Side-chain changes in a nanobody against a DUF86 protein

The surface covered by this nanobody was a largely helical patch on a DUF86 domain-containing protein from Alphaproteobacteria, where acidic side chains lay among hydrophobic ones and a loop presented a tryptophan. All the structures described here, like every gain, loss and neutral effect, were computational estimates rather than measurements.

Target sequence: MLSRTAHNALIDIRFNIALIEDFVWGFDFETFERELKTVYATTRALEIISEASRRLPDELKARHPGLLWKQMQSAGNRYRHNDDGVEASLIWRTAHDSLPPLMAVVEAELAAADLEGRQESTDP

Starting nanobody: DVQLVESGGGLVQPGGSLRLSCAASESYYIDFPMAWYRQGPGEQRELVAVIKVLGGTEYADSVKGRFTISRDNAKNMVYLLMSNLRPEDTAVYYCNRAGKEPWGQGTQVTVSS

Here is the predicted structure of the unmutated complex.
């Protein structure tokens, strides 16, 4: 059973992935890197995802060894030094390449937690 | 994998209304930004309407004031209410998550004079 902290971290990750899809909607990389407001919003959402991943228990992370957990958790420092189009390329690539596999993990863990809650609430 | 099923299309007279519906097989899917696209005869698929995570909406100029996108998270549904339909609105309509695979089969809307 997931702790309240771990459950909330998964919800935070899911919400911020959804926000990033909003933020990058309608852009290609060239238009994205010129729209500083959007770059900053996407960067902040990625920082929140990184911070939330640190709140996930090691047991959860061990269930999903295909993810680069250490890189994800340390990525916030790299985002905070972004002041050029070079950093925008990192932000763009992270948003498009790294979030889909993370979302799959978040979905799996939340679905498992929801099933456990239903079984507890419906026992005769 | 996620499946998207569009429905509610049909034959309608100019000036008429239709409501399109989109069901996603996974309940979380419609919490993401969702859009309606359409593809007319001999045309490429074009964006029609977007509903964002926080409820903001955007529309193609050709449909502003006539079409309304909405979402019901409790029912896991996205809708497109089409009003004052015109022959140029004739197309196959698709709902989709930001242009990502997979696409549904779409639902045909035909506006005949």
């Amino acid at each position: 059973m997931l702790s309240r902290t771990a459950h909330n971290a998964l919800i935070d990750i899911r919400f911020n992935i959804a926000l990033i899809e909003d933020f990058v909607w309608g852009f290609d990389f060239e238009t994205f890197e010129r729209e500083l407001k959007t770059v900053y919003a996407t960067t902040r959402a990625l920082e929140i995802i990184s911070e939330a991943s640190r709140r996930l228990p090691d047991e959860l992370k061990a269930r999903h060894p295909g993810l680069l957990w250490k890189q994800m958790q340390s990525a916030g420092n790299r985002y905070r030094h972004n002041d050029d189009g070079v950093e925008a390329s990192l932000i763009w690539r992270t948003a498009h390449d790294s979030l889909p596999p993370l979302m799959a993990v978040v979905e799996a863990e939340l679905a498992a937690a929801d099933l456990e809650g239903r079984q507890e609430s419906t026992d005769p | 994998d996620v499946q998207l099923v569009e429905s509610g299309g049909g034959l309608v007279q100019p000036g008429g209304s239709l409501r399109l519906s989109c069901a996603a097989s996974e309940s979380y899917y419609i919490d993401f930004p969702m859009a309606w696209y359409r593809q007319g005869p001999g045309e490429q698929r074009e964006l029609v309407a977007v509903i964002k995570v926080l409820g903001g909406t955007e529309y193609a100029d050709s449909v502003k004031g006539r079409f309304t996108i909405s979402r019901d998270n409790a029912k896991n549904m996205v809708y497109l209410l089409m009003s004052n339909l015109r022959p140029e609105d004739t197309a196959v309509y698709y709902c989709n998550r930001a242009g990502k695979e997979p696409w549904g089969q779409g639902t045909q809307v035909t506006v005949s004079s």

Residues are numbered sequentially along each chain, without an antibody numbering scheme. In the binder's first binding loop, CDR1, Y28 lay against target M103 and E107, while F32 and P33 sat around target E21. In CDR2, K52 and V53 met target D22, and in CDR3, R97 paired with target E21. Binder A35, L47, V50 and A98 surrounded the target's loop tryptophan, W25. Each trial altered the template, meaning the best design up to that point.

Trial 1 made the CDR1 change F32Y, and the modelled interaction got weaker. The phenylalanine had rested on target I17, A18, E21 and M103. Tyrosine adds only a hydroxyl, which may have been awkward in that mostly nonpolar spot, but the variant could not be placed reliably enough to tell.

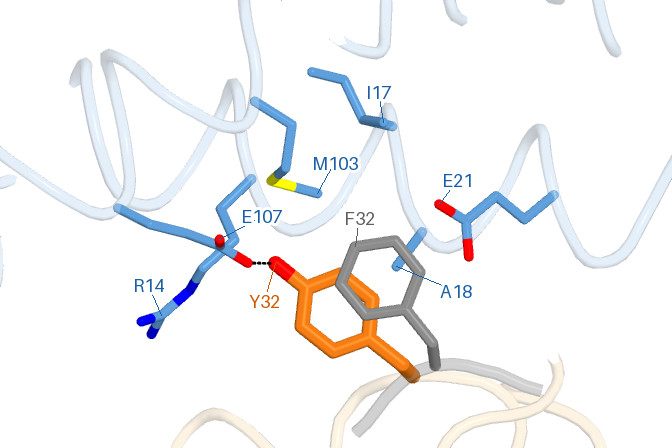
F32Y beside target R14, I17, A18, E21, M103 and E107, with the old side chain gray, the new one orange and target residues blue. Here and below, any dashes link polar atoms that lie close in one sampled model; the discussion ignores those that don't recur across predictions.

Trial 2 tried F32K at the same position, for a predicted loss. Lysine could in principle pair with target E21, yet no dependable binding arrangement emerged. Bringing a charge close to target I17 and M103 may have been costly.

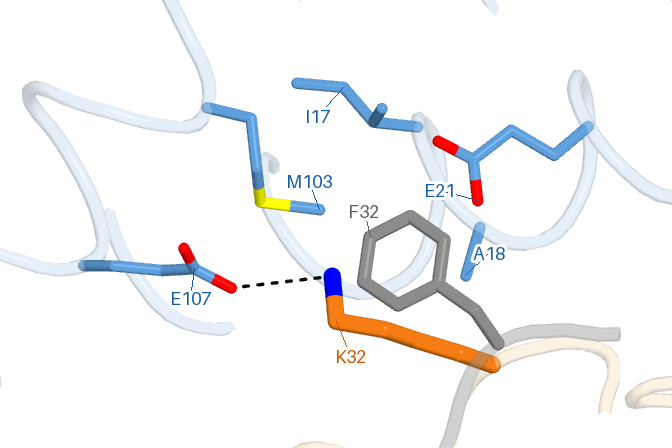
F32K with target I17, A18, E21, M103 and E107.

Trial 3 combined V53S in CDR2 with A98I in CDR3, and the predicted effect was negative. The valine had touched target F15, A18, L19 and D22, and the alanine target W25. Serine offers less nonpolar surface and isoleucine needs more room, but the variant's placement was uncertain and neither change could be singled out.

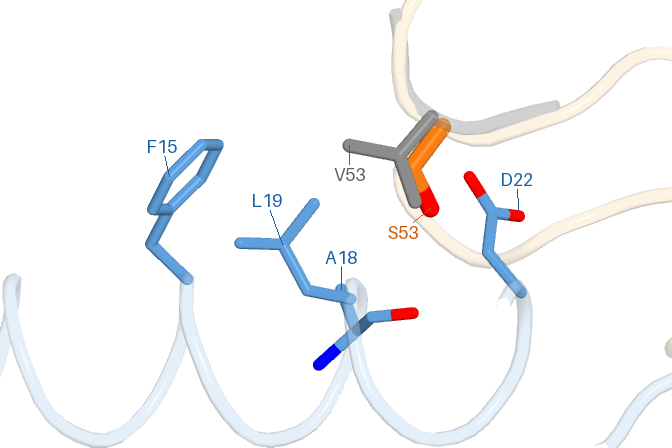
V53S, overlaid on the template's pose, with target F15, A18, L19 and D22.

In trial 4, the CDR3 changes R97F and G99D weakened the modelled interaction. The arginine had formed a salt bridge, a pairing of opposite charges, with target E21, while the glycine had no consistent partner. Removing a positive charge and adding a negative one plausibly suited this acidic surface poorly, though the new contacts remained unresolved.

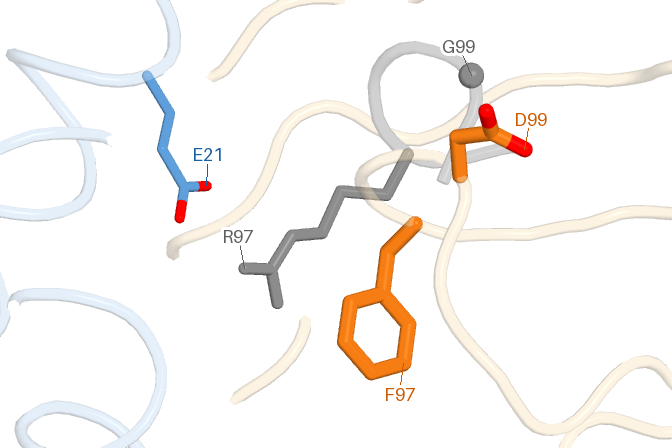
R97F and G99D with target E21.

Trial 5 made R97Q alone and gave a predicted loss, with no trustworthy model of the complex. Glutamine can form hydrogen bonds but cannot replace a salt bridge to target E21, which suggested that the arginine's charge or reach mattered.

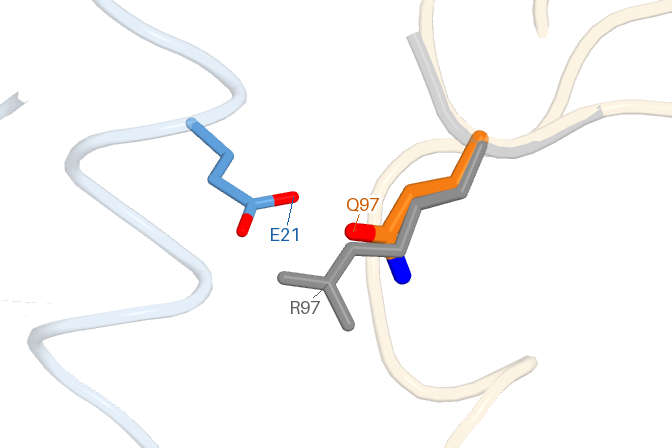
R97Q, superimposed on the template's pose, with target E21.

Trial 6 paired F32L with V53I, to negative predicted effect. The original side chains had both touched target A18, within a patch that included target I17 and L19. The replacements kept the hydrophobic character but altered the shape, and without a clear binding geometry the cause stayed open.

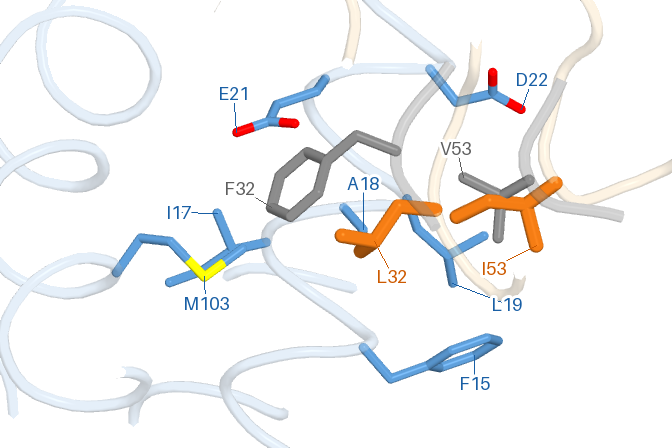
F32L and V53I with target F15, I17, A18, L19, E21, D22 and M103.

With K52S in CDR2, trial 7 made the modelled interaction weaker. The lysine had lain against target D22, so a short, neutral serine may have given up both contact and charge attraction. This variant also lacked a reliable placement, and the starting design remained the template.

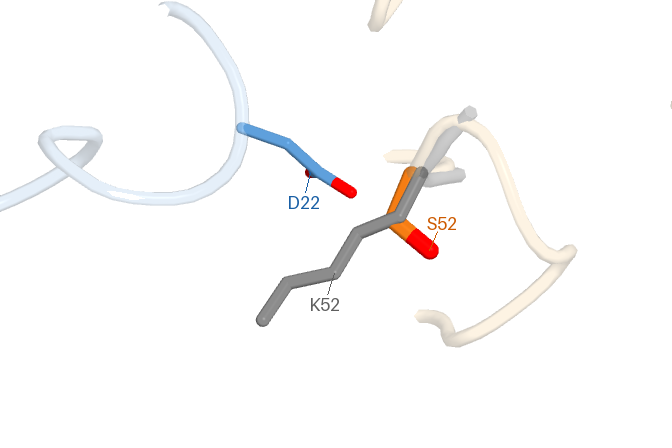
K52S with target D22.

Trial 8 introduced Y28W in CDR1 and produced a predicted gain. The tyrosine had contacted target M103 and E107, with a hydrogen bond to the latter. Tryptophan lost that bond but kept both neighbours and reached target R14, so its broader ring apparently repaid the loss. Y28W entered the template.

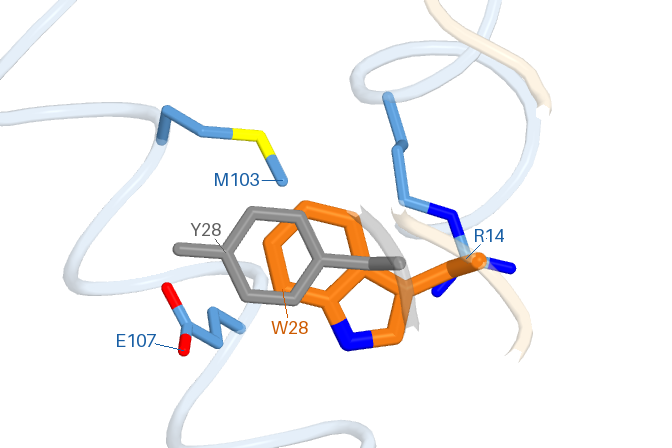
Y28W with target R14, M103 and E107.

In trial 9, P33M in CDR1 strengthened the modelled interaction. Proline had sat against target E21 and D22, whereas methionine lay against target D22 and W25. A flexible, sulfur-containing side chain fits well against an aromatic ring, which may explain the result, although removing proline also frees the backbone. P33M was carried forward.

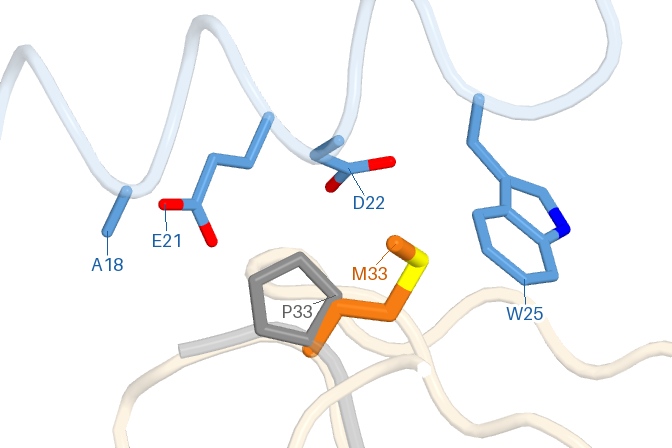
P33M with target A18, E21, D22 and W25.

Trial 10 tested V53I by itself, and the predicted effect was negative. Isoleucine kept contact with target L19 and D22, including the backbone hydrogen bond to D22, but left target A18. Binder W28 lost target M103 and E107, and binder F32 lost target E21. The extra bulk may have shifted the nanobody, at a cost that a new salt bridge from binder K100 to target E21 did not cover.

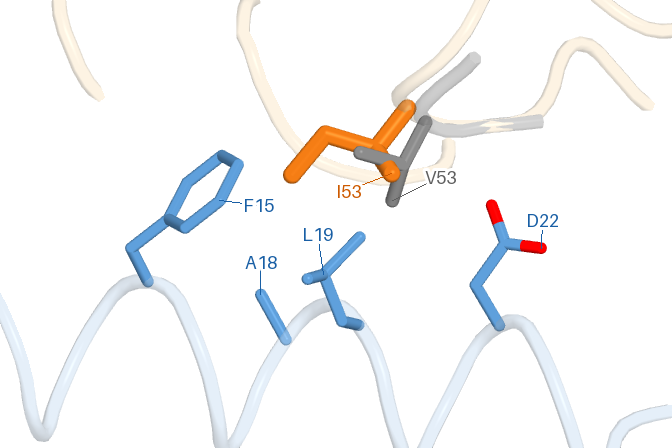
V53I with target F15, A18, L19 and D22.

Trial 11 joined F32W to V53T and brought a large predicted loss. Tryptophan retained target R14 and A18 but lost I17, E21 and M103. Threonine traded the valine's packing for another hydrogen bond to target D22. Although binder L54 and K100 gained polar contacts, binder W28 left target R14 and M103, and binder R97 lost its bridge to target E21. The larger ring may have disturbed its neighbours, but it was not tested alone.

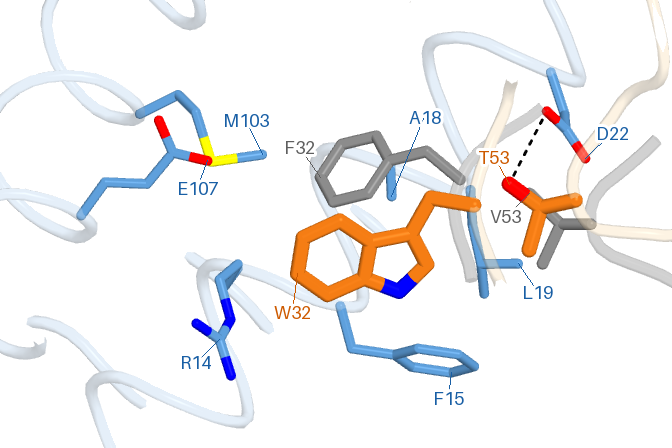
F32W and V53T with target R14, F15, A18, L19, D22, M103 and E107.

F32N, in trial 12, left the modelled interaction about the same and was not kept. Asparagine only grazed target A18 and M103, and binder W28 lost M103, while binder M33 and K100 picked up target E21. The phenylalanine's broad contact thus seemed dispensable in this template, perhaps because other residues compensated.

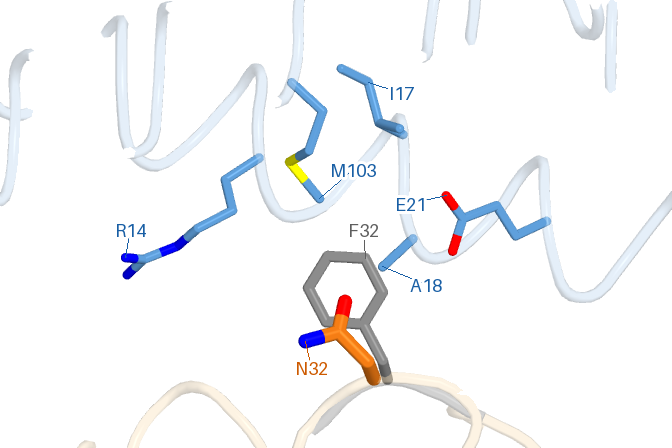
F32N with target R14, I17, A18, E21 and M103.

Trial 13 made D31G in CDR1, with a neutral predicted effect. Neither aspartate nor glycine touched the target consistently, which fitted the outcome. The template kept D31.

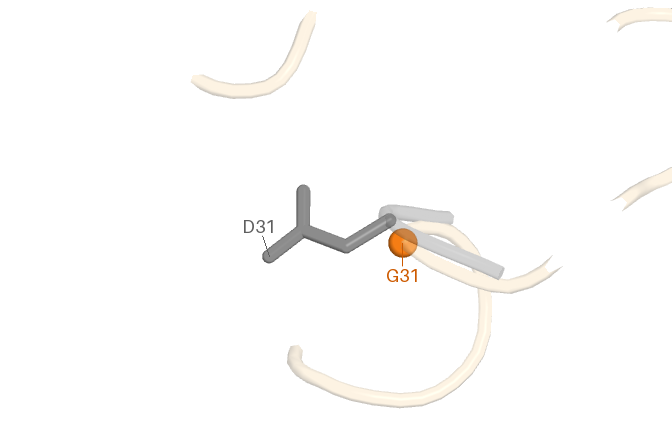
D31G, with no target residue near enough to be drawn.

Trial 14 combined F32M with V53T, and the modelled interaction got stronger. Of the phenylalanine's partners, methionine kept only target A18. Threonine, close to valine in size but bearing a hydroxyl, retained target A18 and the backbone bond to target D22, and added a further hydrogen bond to that aspartate. Binder L54 also made a backbone bond to target D22, and binder K52 reached target W25, though binder W28 lost target M103 and binder A98 lost W25. Both changes were adopted. Since trial 11 had also included V53T, the comparison favored methionine over tryptophan at position 32.

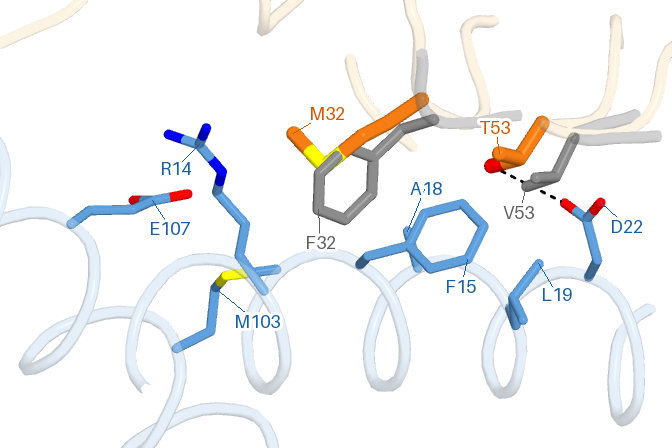
F32M and V53T with target R14, F15, A18, L19, D22, M103 and E107.

Trial 15 shortened a CDR3 side chain with E101D, giving neither a predicted gain nor a loss. Neither residue had a lasting target contact. Binder E26 came near the similarly charged target D114 without evident cost, and the template stayed as it was.

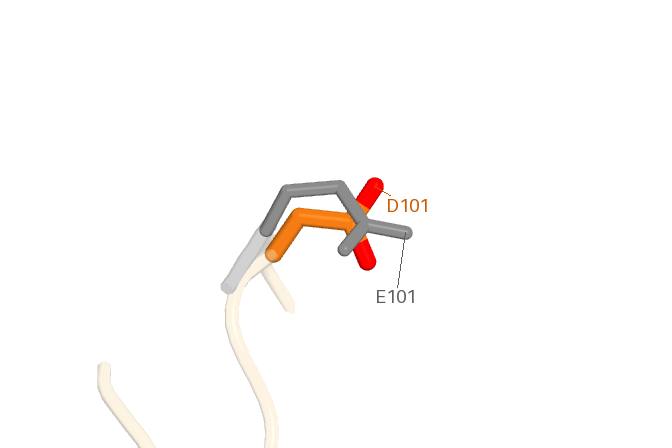
E101D, with no target residue close enough to show.

Trial 16 reversed a charge with R97E, and the predicted effect was strongly negative. In this template the arginine bridged to target E21 and E107. A glutamate would be expected to repel both, and no convincing arrangement of the complex was found.

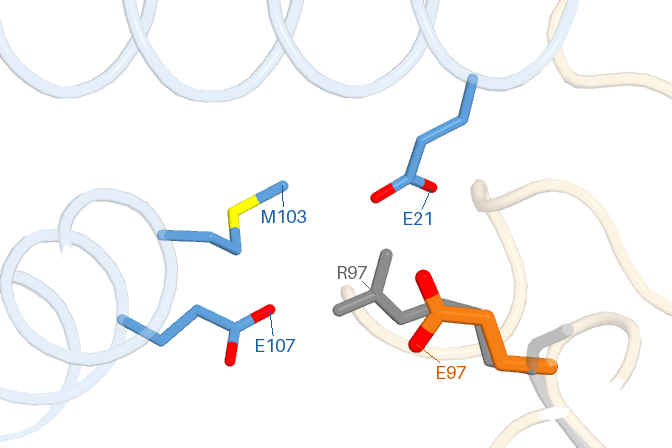
R97E with target E21, M103 and E107.

In trial 17, M32S and T53F together yielded a predicted gain. Serine exchanged the methionine's contact with target A18 for a hydrogen bond to target E21. Phenylalanine gave up the threonine's extra bond to target D22, kept the backbone one, and spread over target F15, A18 and L19, a nonpolar patch suited to an aromatic ring. Binder W28 and D31 gained backbone hydrogen bonds to target R14, W28 shifted its packing from R14 to target A111, and binder R97 released target E21. Both changes joined the template, with their separate contributions unknown.

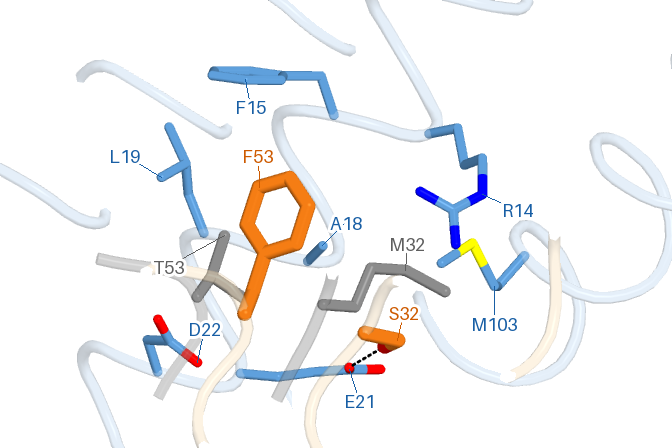
M32S and T53F with target R14, F15, A18, L19, E21, D22 and M103.

Trial 18 tried K52H, and the modelled interaction weakened. Histidine preserved the contacts with target D22 and W25 and even hydrogen-bonded to D22. However, binder W28 lost target A111 and binder S32 lost its bond to target E21. Those losses, or the replacement of a positive charge by a mostly neutral ring, may have outweighed the new bond.

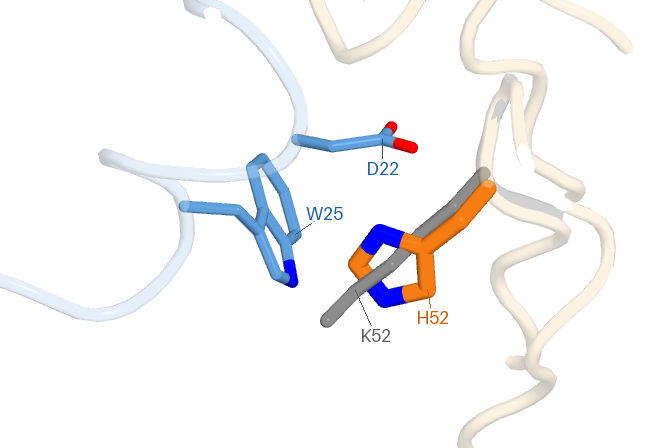
K52H with target D22 and W25.

Trial 19 paired W28Y with F53I, for a predicted loss. Tyrosine gave up the backbone bond to target R14 and the contacts with target E107 and A111, settling against target I11, R14, L110 and D114 with a hydrogen bond to D114. Isoleucine kept the phenylalanine's partners, and binder D31 gained a salt bridge to target R14. These contacts did not clearly explain the result, although it agreed with the preference for tryptophan in trial 8. Neither change was kept.

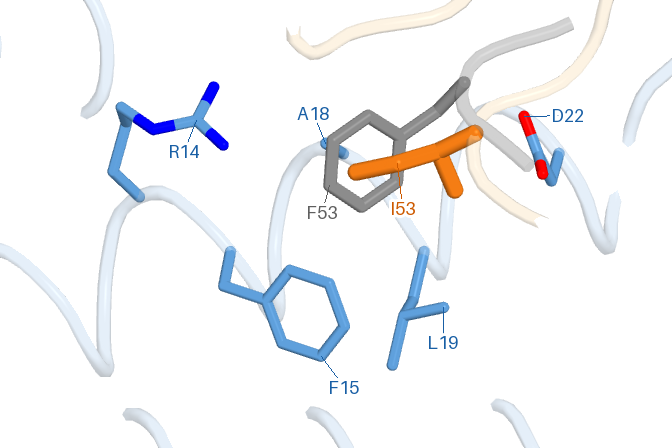
F53I with target R14, F15, A18, L19 and D22.

The best design overall was the template from trial 17, which differed from the start by Y28W, F32S, P33M and V53F. Its modelled interaction was far stronger than the starting one, and its interface was predicted with confidence.

Final nanobody: DVQLVESGGGLVQPGGSLRLSCAASESWYIDSMMAWYRQGPGEQRELVAVIKFLGGTEYADSVKGRFTISRDNAKNMVYLLMSNLRPEDTAVYYCNRAGKEPWGQGTQVTVSS

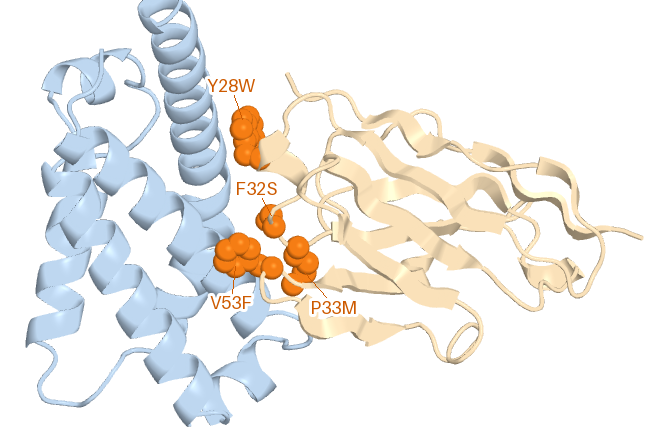
The whole final complex, with the target pale blue, the binder pale orange and the side chains changed from the start as orange spheres.

Taken together, the predictions favored a binder that covered the target's hydrophobic patches and supplied partners for its acidic residues. For packing, that meant tryptophan at binder position 28 against target E107 and A111, and methionine at 33 against target D22 and W25, each supported by a single change. Binder L47, V50, K52 and A98 also lay against target W25, with binder E58 hydrogen-bonded to it. Phenylalanine at 53 over target F15, A18 and L19 was favored jointly with a small, polar serine at 32 facing target E21.

For the acidic residues, the predictions favored lysine at binder position 52 and backbone hydrogen bonds from 53 and 54 around target D22, along with arginine at 97, which finally paired with target E107 while binder K100 paired with target E21. They argued against a neutral or especially an acidic residue at 97, serine or histidine at 52, and isoleucine at 53. Position 32 accepted varied chemistry, but tyrosine, lysine and tryptophan there were disfavored in the templates where they were tried.